An arginine on one of the target's helices shows both sides of this site's chemistry: binder leucines lie against it while a binder glutamate pairs with its charge. The target is small ribosomal subunit protein bS16 from unclassified Acidobacteriota.

Target sequence: MLVIRLSRAGTKNKPFYRVVVSESARTPRSKITDQIGYYDPKRKPEVVKIDVAKAENWIKQGAHASPTVKRLLQRARAAGALA

Starting design, a 94-residue minibinder: GGEEEEEEEVLRRLERNLGYYFRRALRIYLKTGSEEALRTVASLLAGTFNISEESLVRLFRRNPELLRKIAYYYSRLSPEEARKAIKEEIKKAQ

The predicted pose of the binder on its target:
Amino acid sequence: MLVIRLSRAGTKNKPFYRVVVSESARTPRSKITDQIGYYDPKRKPEVVKIDVAKAENWIKQGAHASPTVKRLLQRARAAGALA
Amino acid sequence: GGEEEEEEEVLRRLERNLGYYFRRALRIYLKTGSEEALRTVASLLAGTFNISEESLVRLFRRNPELLRKIAYYYSRLSPEEARKAIKEEIKKAQ
């Protein structure tokens, strides 16, 4: 089953998250099917950048978005509307 | 596990920052009148206040002052206090 979820990429004191599509049986940091964005909570203001169209297409094809990714998509849509 | 705890921390951070995204989306709506901007404003609140996006769009159209009240609460109160105040305002407007 494909899942859209966060993959931690930053250092211990500098959290940074990739938004990835991967098999649910794999760890989020291992082999991925696609990377569709990132979330940088250390920036002021924080940065949420997700390719919403790609996310929606993966969901259409049966991928399951984690609860955290669902919230991040809402924020990415808000950020996109402001661009 | 560790992954669930990290996701919970991200969720808490996003909830603390909800007011920031709400005010940004509201600013665009007030400038443009865009249906997309209004739906974005509604979608930001839908999950937090357990009310559908469609219901919120209807409330905001009937009660334009509600949007400004919500923005005011987010600017003046802590995120937790704002959430409680906004919940009461939505109940009154329904």

That arginine is target R71. The binder's first helix runs from target P28 and R8, across a largely nonpolar patch formed by target L6, Y17, Y39, T68 and L72, and on to target E46, R75 and L82. Its second helix rests against target Q74 and A78. Below, target residues are labelled as such, and all others belong to the binder. Every structure and every effect on binding comes from computation rather than experiment.

## Mutant 1: L11M, S43N, Y72E

L11 lies against target T68 and R71, S43 grazes target Q74, and Y72, on the fourth helix, has no lasting target contact. Together, L11M, S43N and Y72E are predicted to be advantageous, and this becomes the running best. M11 keeps leucine's partners and adds target P67, while E7 gains packing and a hydrogen bond at target L6. Methionine's longer, flexible chain may be responsible, but no edit is isolated.

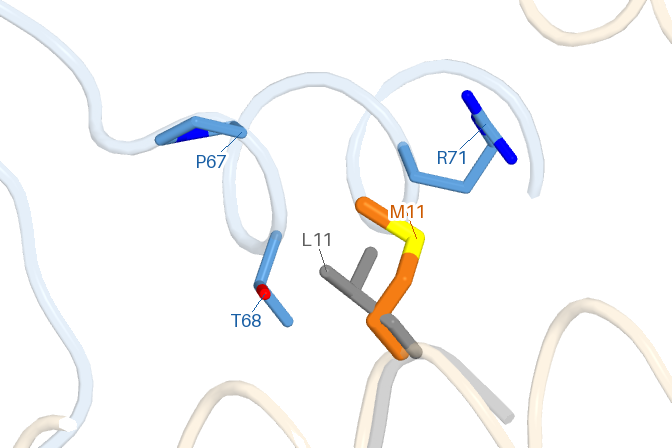
L11M beside target P67, T68 and R71, with the old side chain gray, the new one orange and target residues blue. The close-ups each come from a single predicted structure, whose polar contacts are dashed; the discussion ignores those that don't recur across predictions.

## Mutant 2: M11L, V41F, N43S, E72Y

M11L, N43S and E72Y undo the previous edits, and V41F enlarges a second-helix residue with no steady target partner. Predicted binding is sharply reduced, and the binder cannot be placed reliably. Only V41F separates this sequence from the starting design, so phenylalanine is the likely cause, perhaps by crowding the binder's own helices.

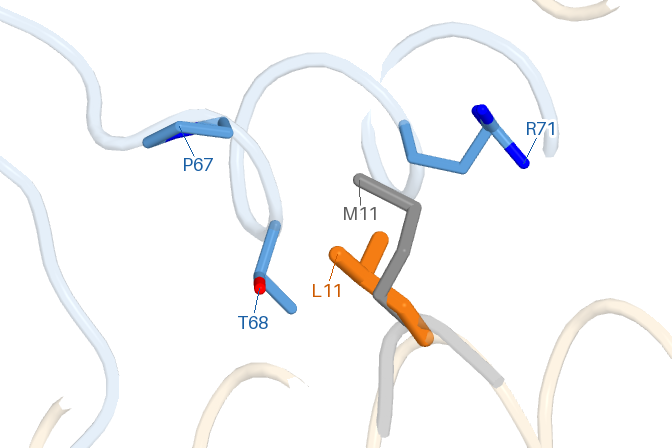
M11L near target P67, T68 and R71.

## Mutant 3: Y21W

Y21W enlarges a first-helix ring that rests on target R75. Predicted binding is improved, and the edit joins the running best. W21 retains target R75, reaches target V48 and A79, and hydrogen-bonds to target E46. N43 and L44 also engage target Q74, although E7 loses some contacts. The indole probably suits this spot because it offers both a broad nonpolar face and an NH donor.

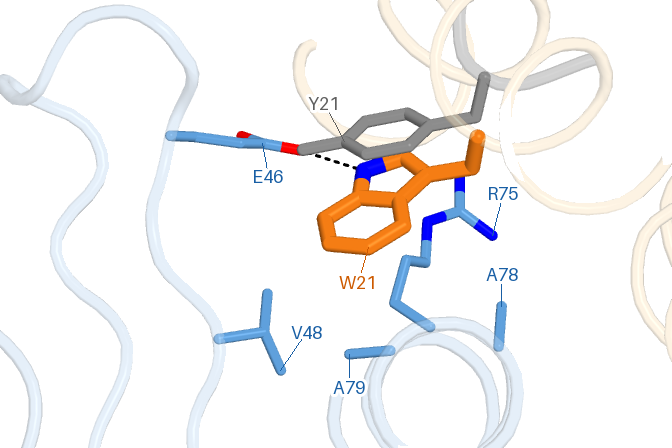
Y21W among target E46, V48, R75 and A79.

## Mutant 4: E7K, L14V, L18I, R24M

E7K reverses the charge of a residue hydrogen-bonded to target T68, and L14V shortens one seated on target Y39 and L72. L18I and R24M alter residues that brush target R75 and rest on target L82, respectively. The set is predicted to be very damaging, leaving no dependable complex. Lysine may be unwelcome on this basic target, and valine and isoleucine favor helices less than leucine does.

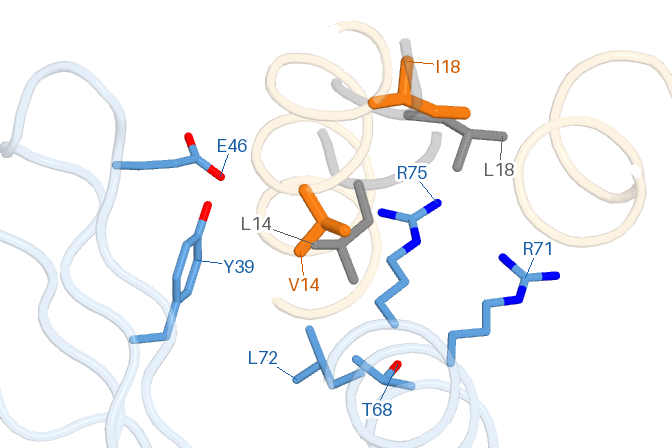
L14V and L18I with target Y39, L72 and R75.

## Mutant 5: L14M, N17I, I28V, N43G

L14M changes the leucine on target Y39 and L72, and I28V trims a contact with target L82. N17I and N43G replace asparagines that hydrogen-bond to target E46 and, through the backbone, target Q74. Predicted binding is greatly reduced, with no trustworthy arrangement to inspect. Isoleucine cannot reproduce N17's side-chain bond and glycine may loosen the second helix, but the blame cannot be divided.

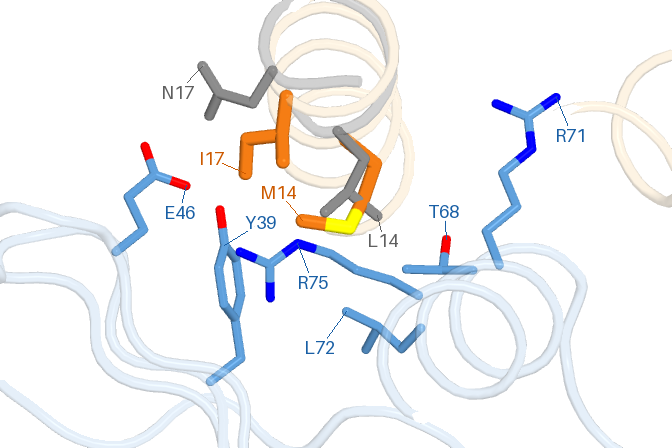
L14M and N17I near target Y39, E46 and L72.

## Mutant 6: L14R

L14R alone puts a charge where leucine meets target Y39 and L72. It is predicted to be severely damaging, and the binder's position becomes uncertain. Arginine would probably have to bury its charge on a nonpolar surface, close to the like charges of target R71 and R75.

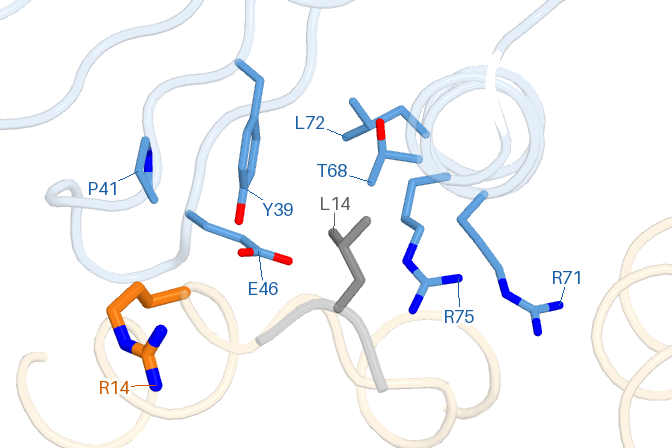
L14R, laid onto the earlier design's pose, with target Y39, R71, L72 and R75.

## Mutant 7: L14A, Y20R, I28V

L14A cuts the same leucine down to a methyl group, Y20R replaces the ring on target P45, and I28V shortens the residue on target L82. Predicted binding is much reduced, and no clear docking emerges. A gap over target Y39 and L72 is a plausible cause, though the other edits may contribute.

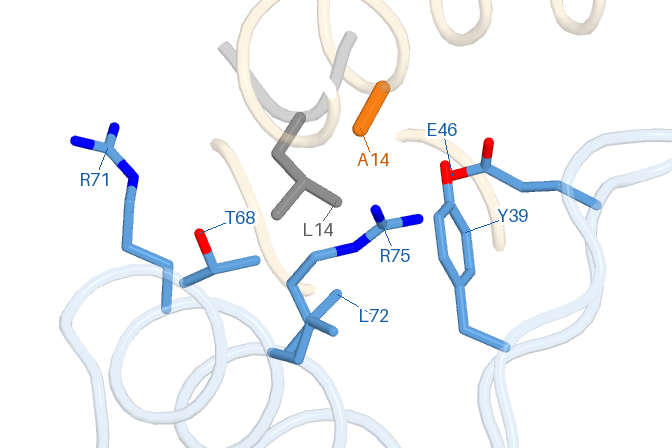
L14A facing target Y39, L72 and R75.

## Mutant 8: M11Y

M11Y puts an aromatic ring where methionine fits against target P67, T68 and R71. This single edit is predicted to be highly damaging and yields no reliable complex. Both leucine and methionine can be accommodated here, so the space against the target helix probably cannot take a wide, rigid ring.

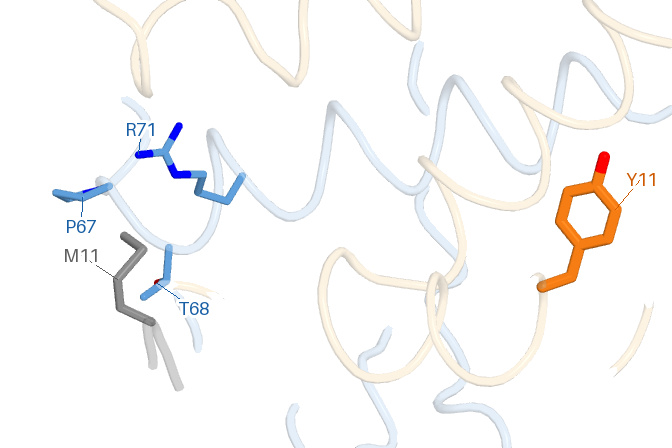
M11Y, overlaid on the earlier design's pose, beside target P67, T68 and R71.

## Mutant 9: E6K, L18P, G47L

E6K replaces a glutamate that forms a salt bridge with target R8 and a hydrogen bond with target Y17. L18P alters a residue skimming target R75, and G47L one skimming target R71 and Q74. Predicted binding is strongly reduced, and the interface is left undefined. Each edit is suspect: lysine could repel target R8, proline disrupts helices, and leucine may not fit where glycine sits.

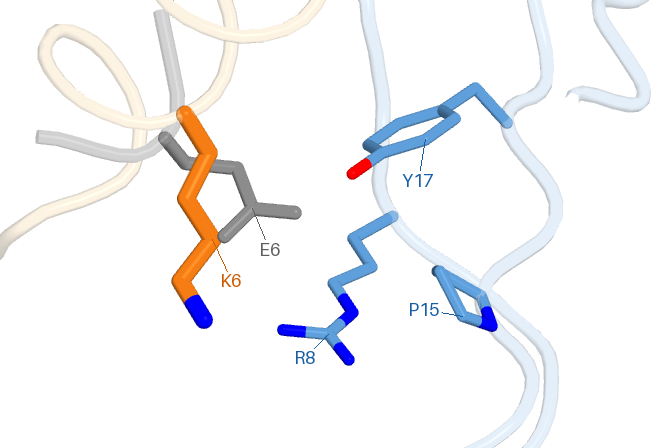
E6K near target R8, P15 and Y17.

## Mutant 10: E6D

E6D keeps the negative charge facing target R8 and Y17 but shortens its reach. The edit is predicted to be tolerated, with binding about unchanged, and is not carried forward. D6 still touches both residues but loses the salt bridge and hydrogen bond. New contacts elsewhere, including a salt bridge from E3 to target R5, may compensate.

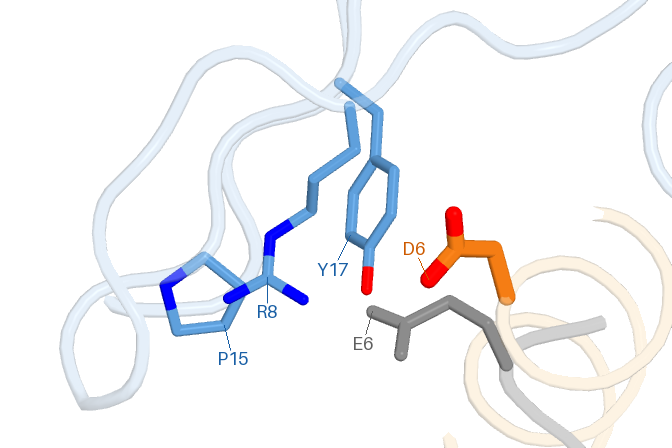
E6D beside target R8, P15 and Y17.

## Mutant 11: V10I, Y20M, W21V, R24W

V10I enlarges the valine nestled among target L6, Y17, Y39 and T68. Y20M and R24W change the residues on target P45 and L82, and W21V removes the indole spanning target E46, V48, R75 and A79. The combination is predicted to be very damaging, with no credible placement. Losing the indole or overfilling the valine's niche could explain it.

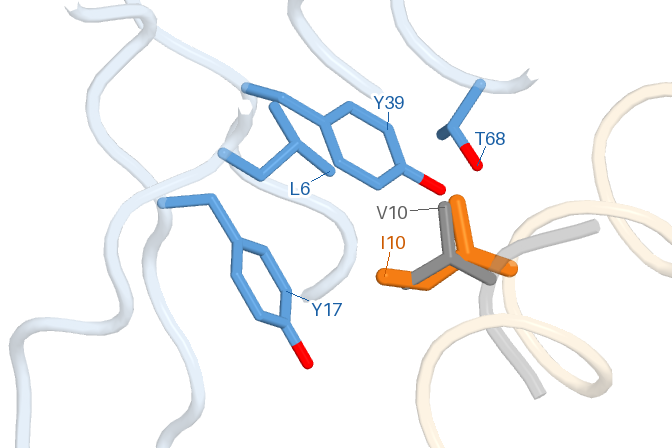
V10I among target L6, Y17, Y39 and T68.

## Mutant 12: T48E

T48E adds a negative charge on the second helix, where threonine only brushes target R71. Predicted binding is greatly reduced, and the binder has no well-defined position. The contacts do not explain this result. An acid placed near an arginine is no guarantee of a useful salt bridge.

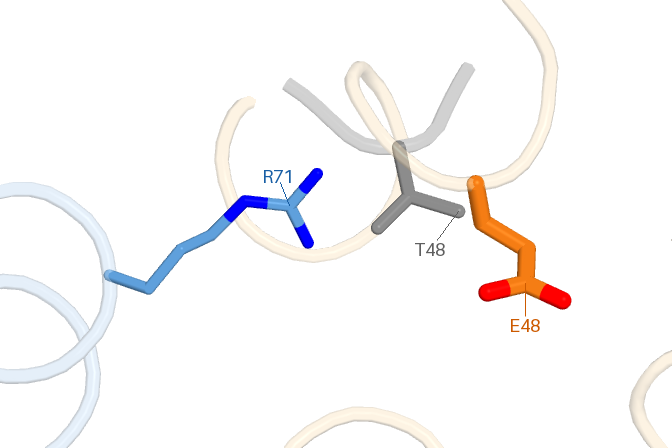
T48E next to target R71.

## Mutant 13: M11L, R13L, W21Y

M11L and W21Y restore the starting residues where methionine reaches target P67 and tryptophan bonds to target E46, while R13L replaces the arginine on target P41. The mutant is predicted to be strongly damaging. L13 touches target Y39 and P41, but the extra reach of M11 and W21 is gone, as are the salt bridges from E6 to target R8 and E15 to target R71. These losses probably add up, leaving R13L's own effect unknown.

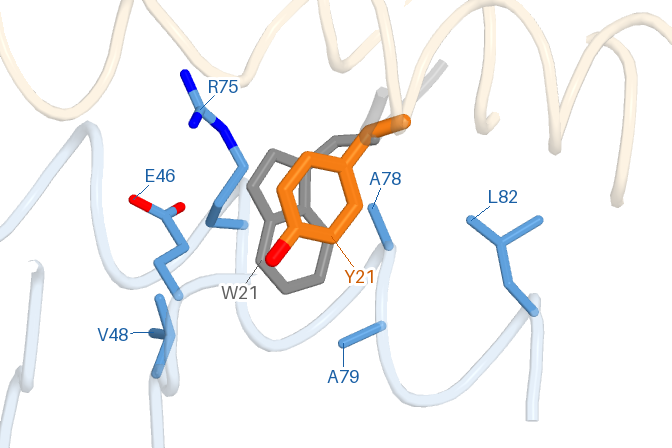
W21Y with target E46, V48, R75 and A79.

## Mutant 14: E6D, R13A, R27K, T40I

E6D again shortens the acid at target R8, and R13A trims the residue on target P41. R27K changes a position with no steady contact, and T40I replaces the threonine on target A78. Predicted binding is greatly improved, and all four edits enter the running best.

This time D6 keeps the salt bridge to target R8. A13 settles on target Y39 and I40 on target L82, while E3 pairs with target R5 and E9 hydrogen-bonds to target Y17. Removing a bulky cation may let the first helix sit better, and isoleucine is a natural partner for leucine. E6D alone makes little difference, so the gain likely needs at least one of the other edits.

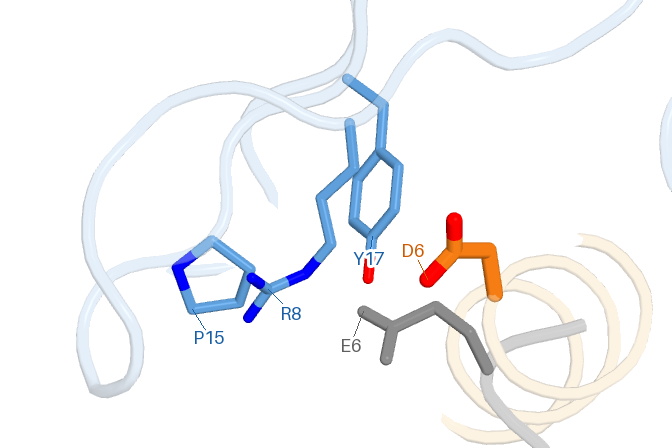
E6D with target R8, P15 and Y17.

## Mutant 15: A13T, R24L, G47K

A13T enlarges the alanine on target Y39, and R24L replaces an arginine hydrogen-bonded to the backbone of target L82. G47K adds a side chain where the binder's backbone bonds to target R71. Together they are predicted to be very damaging. T13 only grazes target Y39, P41 and E46, and L24 and K47 touch their partners without the hydrogen bonds. E9 also loses its bond to target Y17, suggesting that added bulk disturbs a close fit.

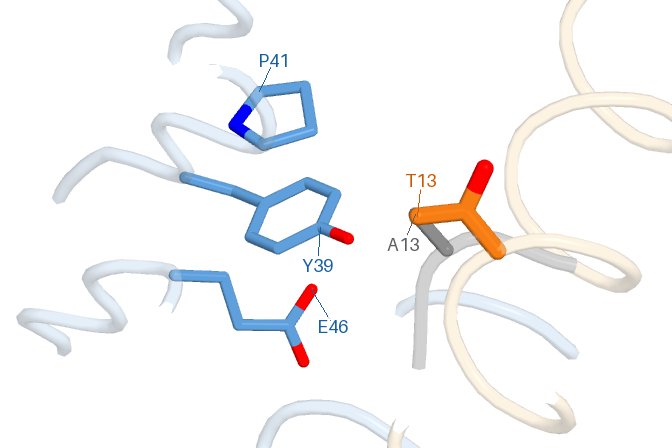
A13T near target Y39, P41 and E46.

## Mutant 16: E7L, V10F, R24I

E7L and R24I replace residues that hydrogen-bond to target S66 and T68 and to target L82, respectively. V10F puts a ring in the niche lined by target L6, Y17, Y39 and T68. Predicted binding is sharply reduced, and no convincing complex forms. Phenylalanine may be too large, and the other new side chains cannot hydrogen-bond.

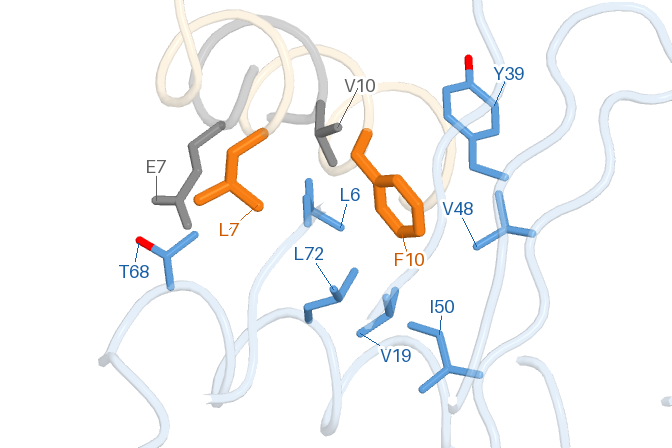
V10F and E7L with target L6, Y39, T68 and L72.

## Mutant 17: E3A, E7R, E15Q, N43Y

E3A and E15Q neutralize the partners of target R5 and R71. E7R reverses the charge beside target S66 and T68, and N43Y replaces the asparagine bonded to target Q74. The set is predicted to be severely damaging, leaving the docking unresolved. Stripping acids from a helix that faces several arginines is a likely cause, though N43Y may also matter.

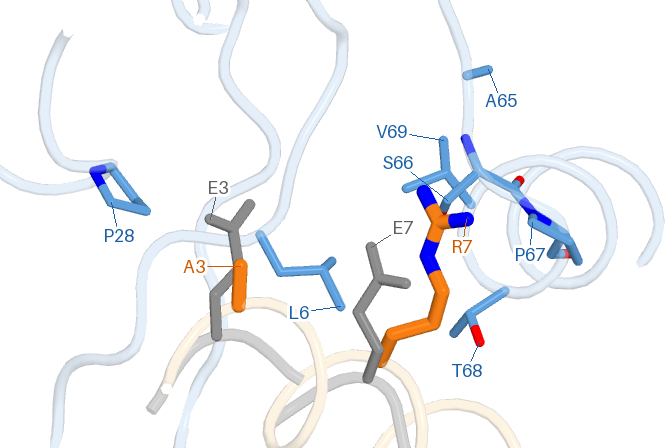
E7R and E3A, laid onto the earlier design's pose, near target P28, S66 and T68.

## Mutant 18: D6G, L14A, L44I

D6G removes the acid paired with target R8, L14A shrinks the leucine among target Y39, R71, L72 and R75, and L44I reshapes the contact with target A78. Predicted binding is far reduced, with no reliable placement. Every mutant that alters L14 fares badly, which fits a need for leucine there, although only L14R tests the position alone.

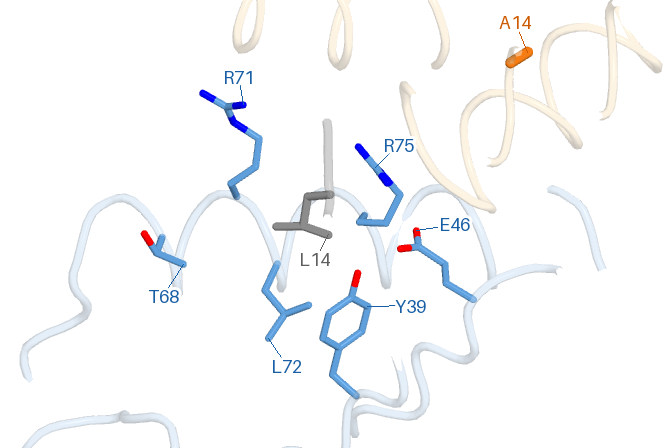
L14A, overlaid on the earlier design's pose, among target Y39, R71, L72 and R75.

## The final design

The overall best is mutant 14, whose predicted binding is greatly improved over the start. It carries E6D, L11M, R13A, Y21W, R27K, T40I, S43N and Y72E.

Final sequence: GGEEEDEEEVMRALERNLGYWFRRALKIYLKTGSEEALRIVANLLAGTFNISEESLVRLFRRNPELLRKIAEYYSRLSPEEARKAIKEEIKKAQ

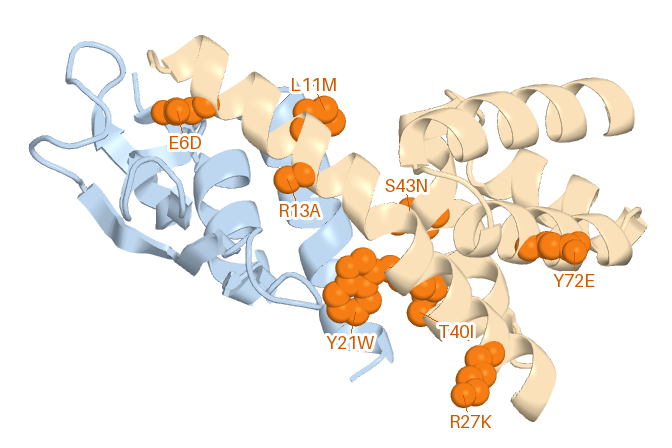
The final complex, with the target pale blue, the binder pale orange and side chains that differ from the start as orange spheres.

## What this target wants

The predictions favor a long helix with a closely fitted nonpolar center: valine at 10 between target L6, Y17 and Y39, flexible methionine at 11 against target T68 and R71, and leucine at 14 on target Y39 and L72. Tryptophan at 21, bridging target E46, R75 and A79, is the one gain traced to a single edit. Alanine at 13 and isoleucine at 40 are favored as part of a group.

Around this center, the favored design places acids at 3, 6 and 15 opposite target R5, R8 and R71. E7, N17, R24 and N43 supply hydrogen bonds to target S66, E46, L82 and Q74, respectively.

The predictions argue most directly against arginine at 14, tyrosine at 11, phenylalanine at 41 and glutamate at 48. With less certainty, because the edits come in groups, they also discourage shrinking L14, adding bulk at 10 or 47, removing or reversing the first helix's interface acids, and putting proline or new glycines into the contact helices.